The target was the Na+-translocating membrane potential-generating system MpsC domain-containing protein from Bacillaceae.

Target sequence: MNSSFKKQLSQLYNDINQEIYSAGVSKQTIDIQDNRIVIFAQTKRSPLISVLSERYSELTLSVDGALVMEYKLRLKENIEKRFGVKVNTIFKDYDSTSEHACTVIYLEQSLGI

Starting minibinder, 74 residues: SKSGDYDRQTQSNADRGISLLAGFIRSVPPDAELNRLLKELEDMVAKGATVKALLKKVQKVMDALARFLIRQDQ

Folding the sequences together gives this model.
């Protein structure tokens, strides 16, 4: 159950990343403890964004904010629909230098796998 | 509701991003590709496109703006 859940979540996370950023993820790890899920992954972002962020940082911050919120919404909806659990909150961050992403998902209850 | 809060905040950020993007494209030398893409984006806004669709288009327009800036530096 736990490994099947991790495999399905891993695929979902990759699919959403592809939909939002037109790129998949790699080197994904998923850690689950009680009601907390932590996903580490690597993903490339277009180097074109760095060109914009140097001169148009307000633009890139606004769009990145919207993209992250859309990503969280899609994660929440798909996790709740596919696995029948309720999501309390999602934290998400990305470091462009290391190309590492971290996502922390708190569920309202422990997984009943 | 947290879903309602996400939707309002996403919409606000998208609206601001579109406004900024339009302003920046109008501030650079005219470019046929940029102007066409911006018009397509503005048409989508006028037709009431979803935030999901708008964000996908915004990213394409941003990529085009970045490519334009790179060409200007060459």
């Amino acid at each position: 159950m736990n490994s099947s859940f991790k495999k399905q979540l891993s695929q979902l996370y990759n699919d959403i990343n592809q939909e939002i950023y037109s790129a998949g993820v790699s080197k994904q790890t998923i850690d689950i403890q009680d009601n907390r899920i932590v996903i580490f992954a690597q993903t490339k972002r277009s180097p074109l964004i760095s060109v914009l962020s140097e001169r148009y940082s307000e633009l890139t911050l606004s769009v990145d904010g919207a993209l992250v919120m859309e990503y969280k919404l899609r994660l929440k909806e798909n996790i709740e629909k596919r696995f029948g659990v309720k999501v309390n909150t999602i934290f998400k961050d990305y470091d462009s230098t290391s190309e590492h992403a971290c996502t922390v998902i708190y569920l309202e209850q422990s997984l009943g796998i | 509701s947290k879903s309602g809060d996400y939707d309002r905040q996403t919409q606000s950020n998208a609206d601001r991003g579109i406004s900024l993007l339009a302003g920046f494209i109008r501030s650079v030398p005219p470019d046929a590709e940029l102007n066409r893409l911006l018009k397509e984006l503005e048409d989508m806004v006028a037709k009431g496109a979803t935030v999901k669709a708008l964000l996908k288009k915004v990213q394409k327009v941003m990529d085009a703006l970045a490519r334009f800036l790179i060409r200007q530096d060459q």

All structures and binding effects here are computed predictions, not experimental measurements.

## Variant 1: L69V

Introduced into this binder, L69V was a predicted setback for binding. L69, on the binder's third helix, lay against target Y56. Valine kept that contact and also touched target V51 and R55, so lost contacts did not explain the result. One possible cost was its branching at the beta carbon, which suits a helix less well than leucine's shape does. The starting design remained the running best.

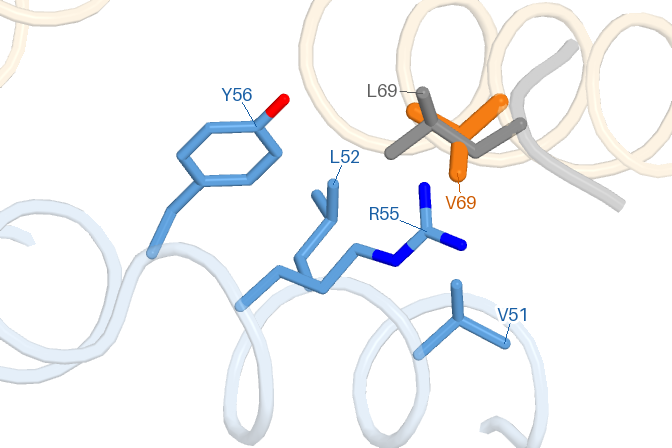
L69V, with the old side chain in gray, the new one in orange, and target V51, L52, R55 and Y56 in blue. Dashes in these pictures mark polar contacts in a single prediction; the text goes by what most predictions agree on, which may be fewer bonds.

## Variant 2: L69M

Checked in silico, L69M looked like a large downgrade. Where leucine had rested on target Y56, methionine left the binder without a reliable placement, so there were no new contacts to read. Methionine is hydrophobic and comfortable in helices, which suggested that this position needed leucine's particular shape as well. Leucine stayed.

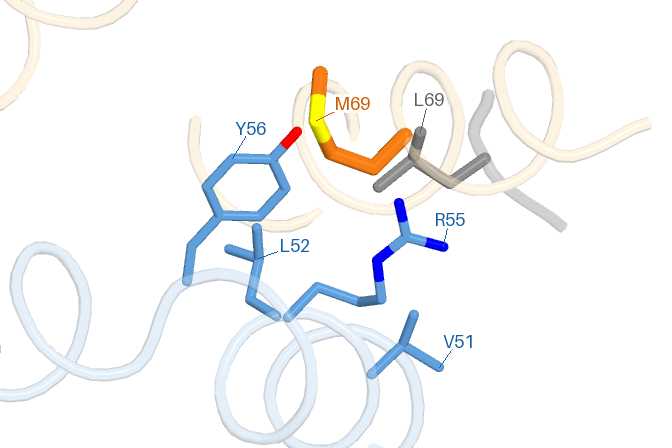
L69M beside target V51, L52, R55 and Y56.

## Variant 3: L69D

If tested, L69D would be expected to come out far behind the running best. The modelled complex again became uncertain. Aspartate is short, charged and a weak helix former, and it probably could not replace leucine's nonpolar contact with the ring of target Y56, even with the positive target R55 nearby. The replacement was dropped.

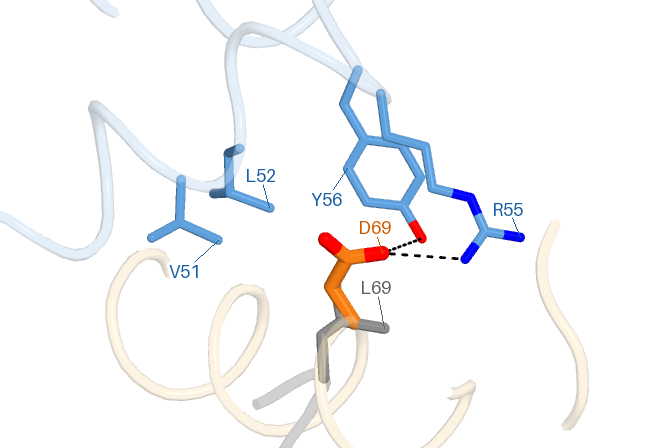
L69D with target V51, L52, R55 and Y56.

## Variant 4: M62P

In this binder, M62P was a major setback for predicted binding. M62 reached from helix 3 into a largely nonpolar patch formed by target L52, L59, T60 and V63. With proline, no dependable binding mode emerged. Proline lacks both methionine's reach and the backbone NH that a helix needs for hydrogen bonding, so it likely harmed the contact and the helix together. M62 was retained.

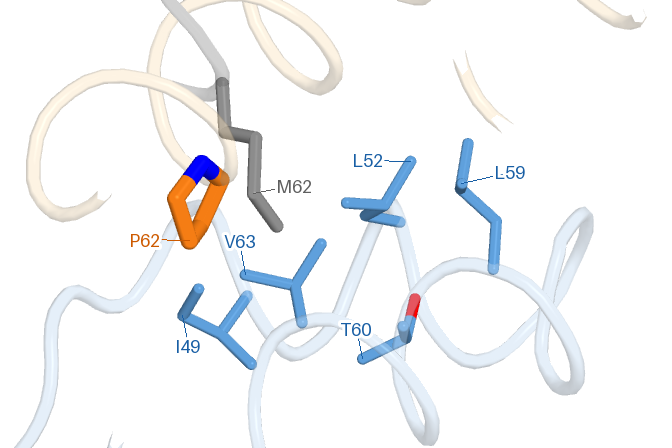
M62P among target I49, L52, L59, T60 and V63.

## Variant 5: A66W

On computation, A66W looked like a severe downgrade and was set aside. The binder's A66, one turn beyond M62, tucked its methyl group against target L48 and L52. The tryptophan variant could not be positioned with any certainty. Alanine lets helices approach closely, and the simplest reading was that an indole ring had no room between them.

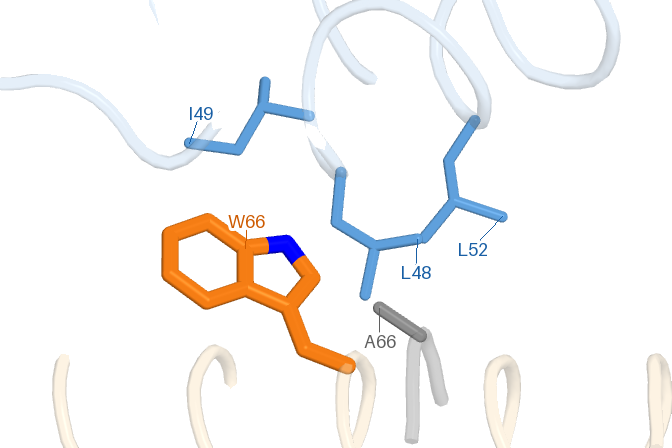
Binder A66W facing target L48, I49 and L52.

## Variant 6: A66Y

The prediction put A66Y far behind the running best. Alanine's close fit against target L48 and L52 gave way to an unresolved interface. Tyrosine and tryptophan faring alike pointed to a size limit here, although neither showed whether a modestly larger residue would fit. Alanine stayed.

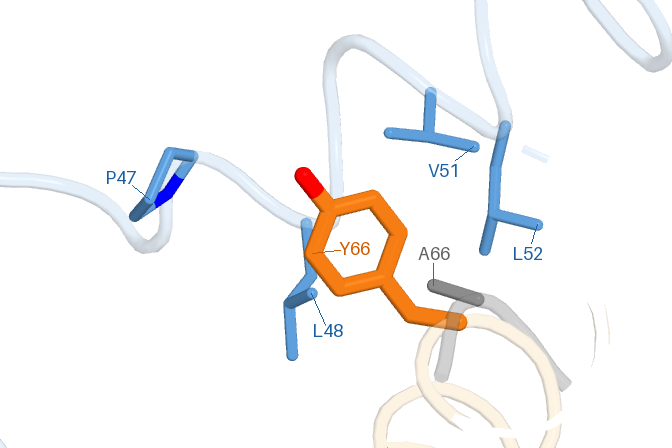
Binder A66Y laid onto the earlier design's pose, with target P47, L48, V51 and L52.

## Variant 7: L20V

Placed in the binder, L20V was a large setback for modelled binding. L20, on helix 1, leaned on target E58 and L59, and the valine version had no trustworthy docking arrangement. Valine may have been too short to reach target L59 and the nonpolar stem of E58, and it may also have weakened the helix. The starting design was still the running best.

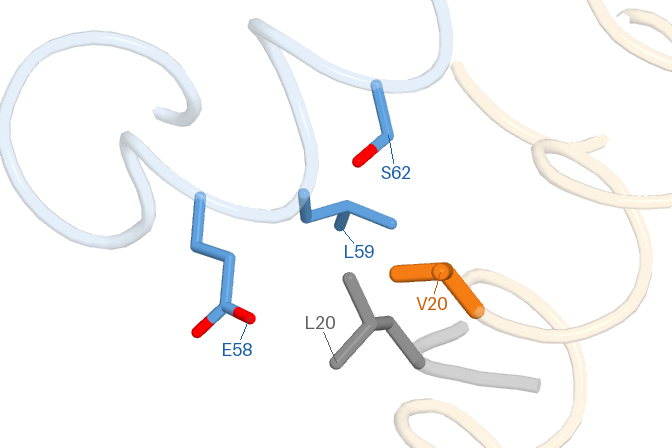
L20V next to target E58, L59 and S62.

## Variant 8: F24I

Checked in silico, F24I looked like a large upgrade. F24, on helix 1, contacted target Y56 and L59, and isoleucine kept the same partners. Elsewhere, binder L69 gained a contact with target R55. The gain was probably a matter of fit: a compact aliphatic side chain may have let helices 1 and 3 settle against the target better than the rigid ring had. F24I was carried forward in the new running best.

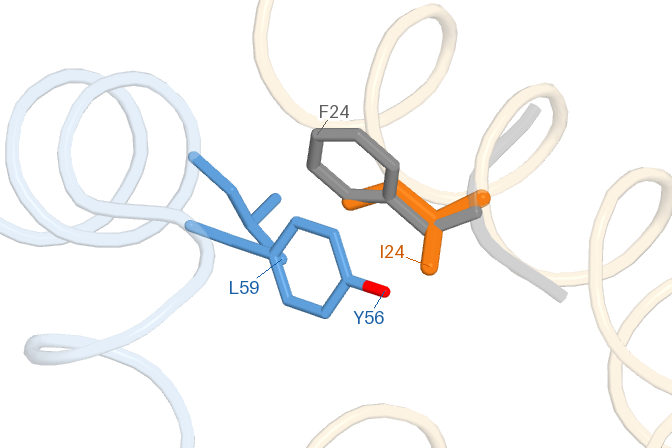
F24I against target Y56 and L59.

## Variant 9: L55K

In a test, L55K would be expected to fall far behind the running best, which now carried F24I. L55, early in helix 3, covered target A66 and L67. With lysine, the binder's location on the target became doubtful. Burying a charge against nonpolar residues costs it its contact with water, a plausible reason for the loss. Leucine was kept.

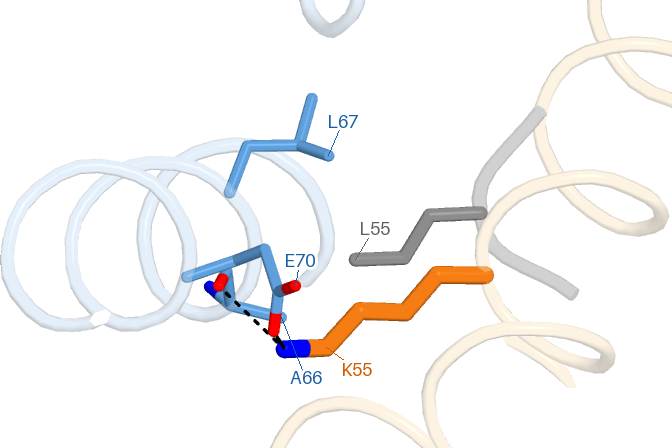
L55K with target A66, L67 and E70.

## Variant 10: N13Y

Introduced into helix 1, N13Y was a neutral change for predicted binding. In the running best, N13 sat against target G65 and A66. Tyrosine kept target A66 but exchanged G65 for M69. The site evidently had room for a ring, and the new contact may simply have offset the old one. The replacement was not adopted.

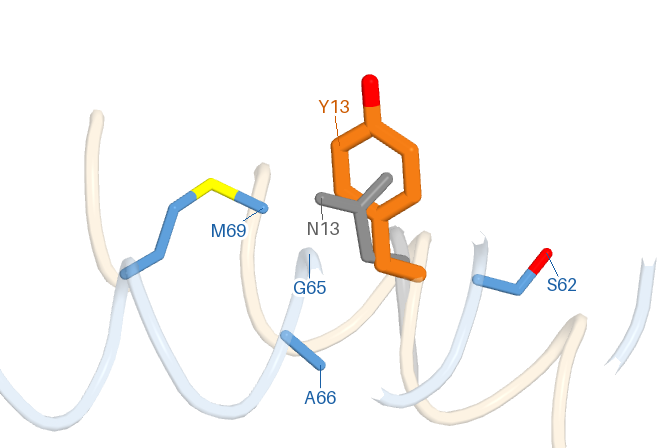
N13Y near target S62, G65, A66 and M69.

## Variant 11: V28L

In the calculations, V28L looked like a wash. V28 sat in a binder loop and only grazed target Y56, as did leucine. Farther away, binder Y6 lost its contact with target L73 at no apparent cost. Position 28 seemed too peripheral for an extra carbon to matter, and valine stayed.

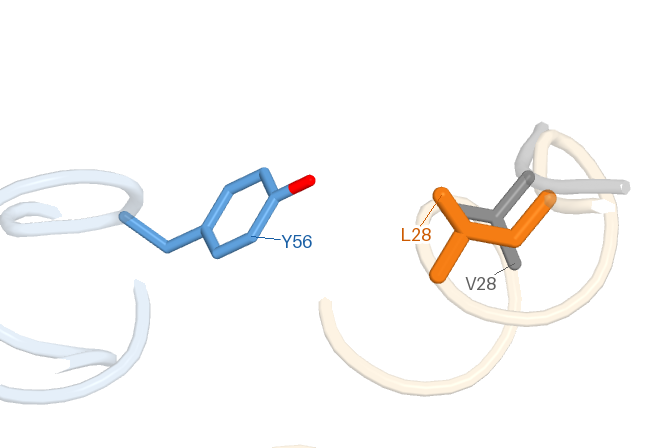
V28L and target Y56.

## Variant 12: V58L

If tested, V58L would be expected to finish level with the running best. At this helix 3 position, valine and leucine both met target V63, and the longer side chain found no new partner. Either aliphatic residue appeared sufficient to cover that nonpolar spot. The running best kept V58.

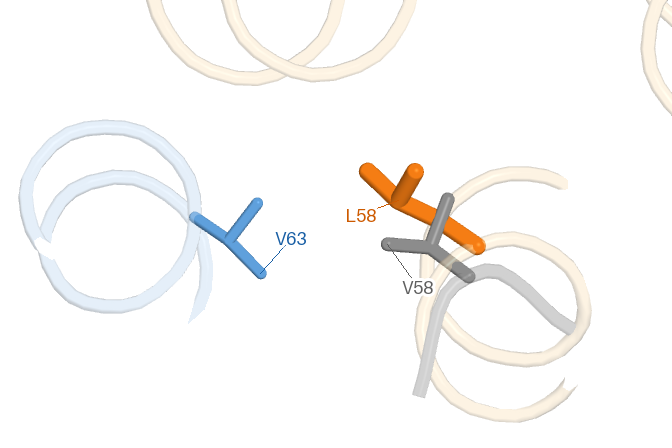
V58L opposite target V63.

## Variant 13: R67P

Built into the binder, R67P was a severe predicted setback for binding and was discarded. R67 lay along target L48, whereas the proline variant gave no credible complex. As at position 62, a disturbed helix 3 backbone was the likely cause. A kink here could also have displaced the binder's neighboring A66, L69 and I70.

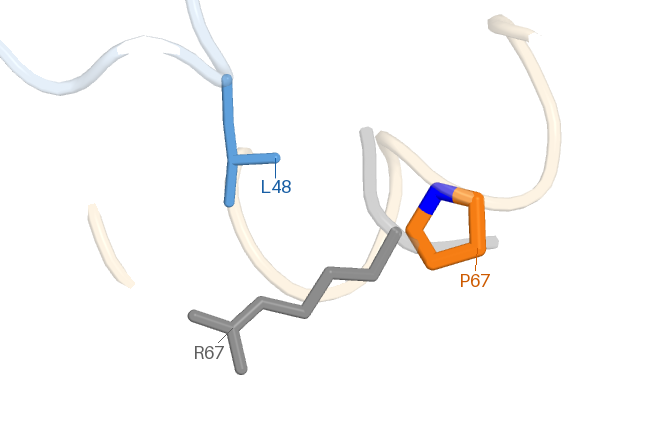
R67P overlaid on the earlier design's pose, beside target L48.

## Variant 14: A14R

Checked computationally, A14R looked like neither an upgrade nor a downgrade. A14, on helix 1, made only glancing contact with target A66, and arginine did no more. Such a large, charged side chain was presumably tolerated because it could extend into solvent. Alanine remained in place.

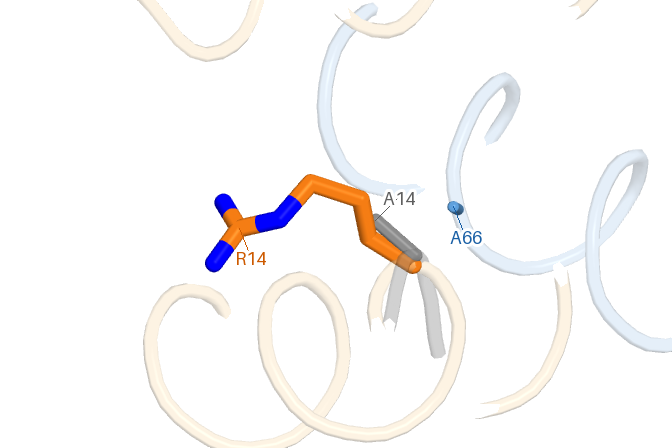
A14R near target A66.

## Variant 15: T10A

T10A was predicted to come out ahead of the running best. On helix 1, T10 had touched target A66, while alanine met target M69 instead. Binder K2 also gained a contact with target K76, and binder Y6 formed a hydrogen bond to the backbone of target I90. The smaller, more helix-friendly residue may have let the start of helix 1 seat more snugly. T10A joined F24I in the running best.

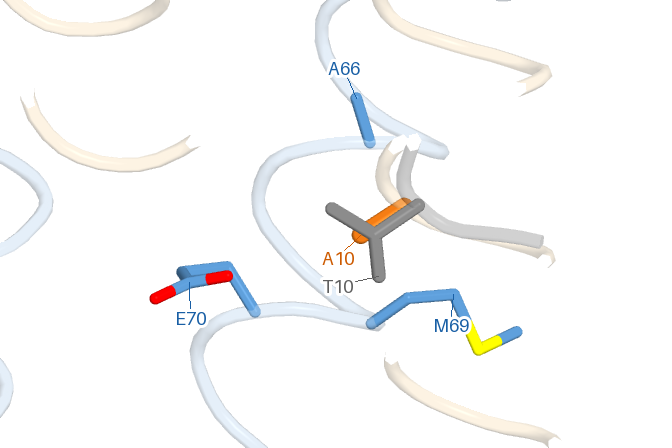
T10A with target A66, M69 and E70.

## Variant 16: L65K

Added to this binder, L65K was a major setback for computed binding. L65, on helix 3, made a leucine-to-leucine contact with target L52, and with lysine the predicted docking was no longer reliable. Since binder M62 and A66 also gathered around target L52, the charge probably intruded on a shared hydrophobic cluster. L65 was retained.

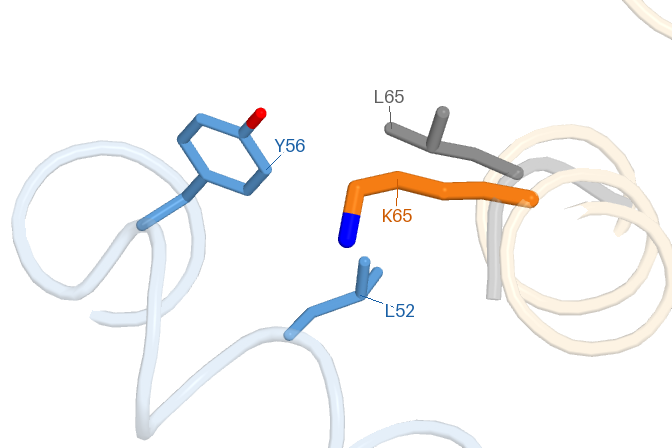
L65K superimposed on the earlier design's pose, with target L52 and Y56.

## Variant 17: Y6F

In silico, Y6F looked like a downgrade. Y6, near the start of helix 1, lay against target K72 and L73 and hydrogen-bonded to the backbone of target I90, in a strand. Phenylalanine, lacking the hydroxyl, lost that bond and contacted target M69 and L73.

Elsewhere, binder R16 picked up target E58, but binder K2 lost target K76, A10 lost target M69, and K56 lost its hydrogen bond to target S22. The hydroxyl therefore seemed to help hold the binder in register. Tyrosine stayed.

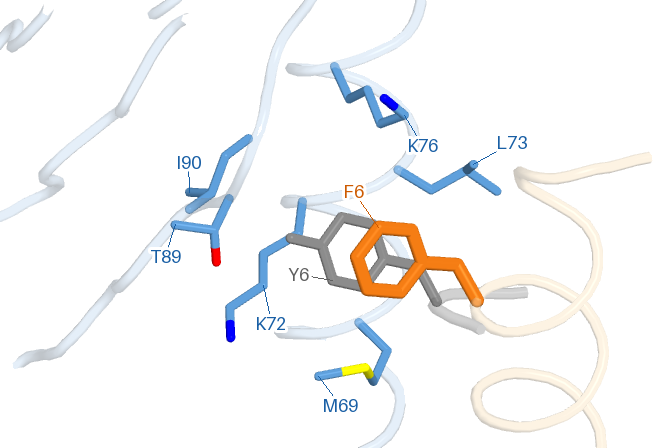
Y6F among target M69, K72, L73, K76, T89 and I90.

## Variant 18: M62I

Put to a test, M62I would be expected to draw level with the running best. Isoleucine preserved methionine's contacts with target L52 and V63 but gave up target L59 and T60. Taken with the proline result, this suggested that an intact helix and hydrophobic cover mattered more than methionine's full reach. M62 was kept.

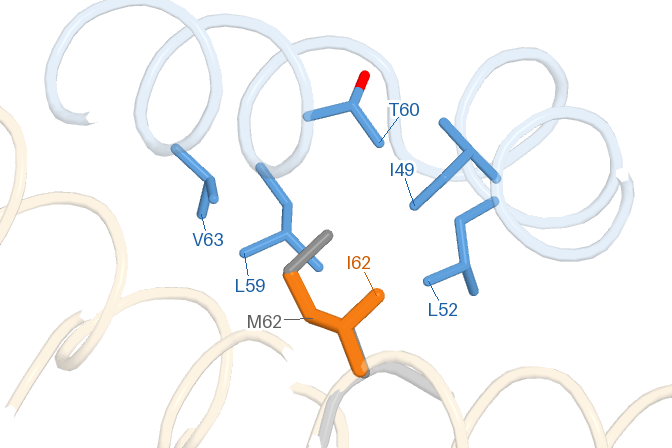
M62I with target I49, L52, L59, T60 and V63.

## Variant 19: R67L

Introduced into helix 3, R67L was a neutral change for modelled binding. Leucine rested on target L48 as arginine had. Binder D63 gained a hydrogen bond to target S46 and binder A66 reached target V51, while binder K56 lost its hydrogen bonds to target S22 and the backbone of target E19. These shifts may have cancelled out. Arginine's charge appeared dispensable, supporting a backbone explanation for R67P. The replacement was not carried forward.

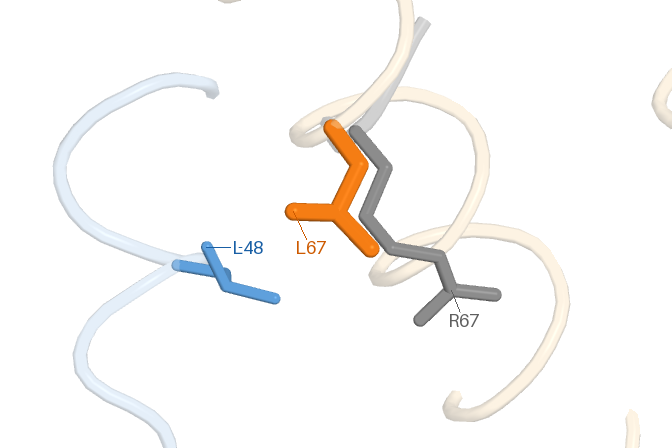
R67L alongside target L48.

## The best design and what the target favored

The best design overall was F24I+T10A. It ranked far above the start in predicted binding, and its interface was modelled with confidence.

Final sequence: SKSGDYDRQAQSNADRGISLLAGIIRSVPPDAELNRLLKELEDMVAKGATVKALLKKVQKVMDALARFLIRQDQ

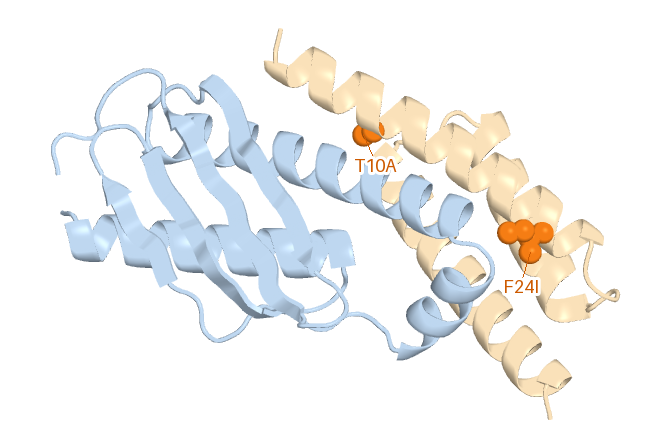
The whole final complex, with the target in pale blue, the binder in pale orange, and the side chains changed by F24I+T10A as orange spheres.

The predictions favored a closely fitted, mostly aliphatic face against the target's helices. On binder helix 3, that meant leucine at 55 for target A66 and L67, valine or leucine at 58 for target V63, methionine or isoleucine at 62 for target L52 and V63, and leucine at 65 for target L52. A small alanine at 66 suited target L48 and L52, and leucine at 69 beat every alternative tried beside target Y56.

On helix 1, the models preferred leucine to valine at 20 and isoleucine to phenylalanine at 24, both against target L59. They also favored alanine at 10, by target M69, and tyrosine at 6, with its hydrogen bond to the target backbone. Other polar contacts in the final model included salt bridges from binder K52 to target E19 and from binder D73 to target R55, and hydrogen bonds from binder K56 and Q59 to the backbone of target E19 and I20, respectively. No variant replaced those residues, so their worth remained open.

What the predictions disfavored most was proline in helix 3, charge at binder positions 55, 65 or 69, aromatic bulk at 66, valine at 20 and methionine at 69. The larger side chains tried at 13, 14 and 28 brought no predicted gain. Both replacements that helped made a side chain smaller, suggesting that this surface rewarded fit more than added bulk.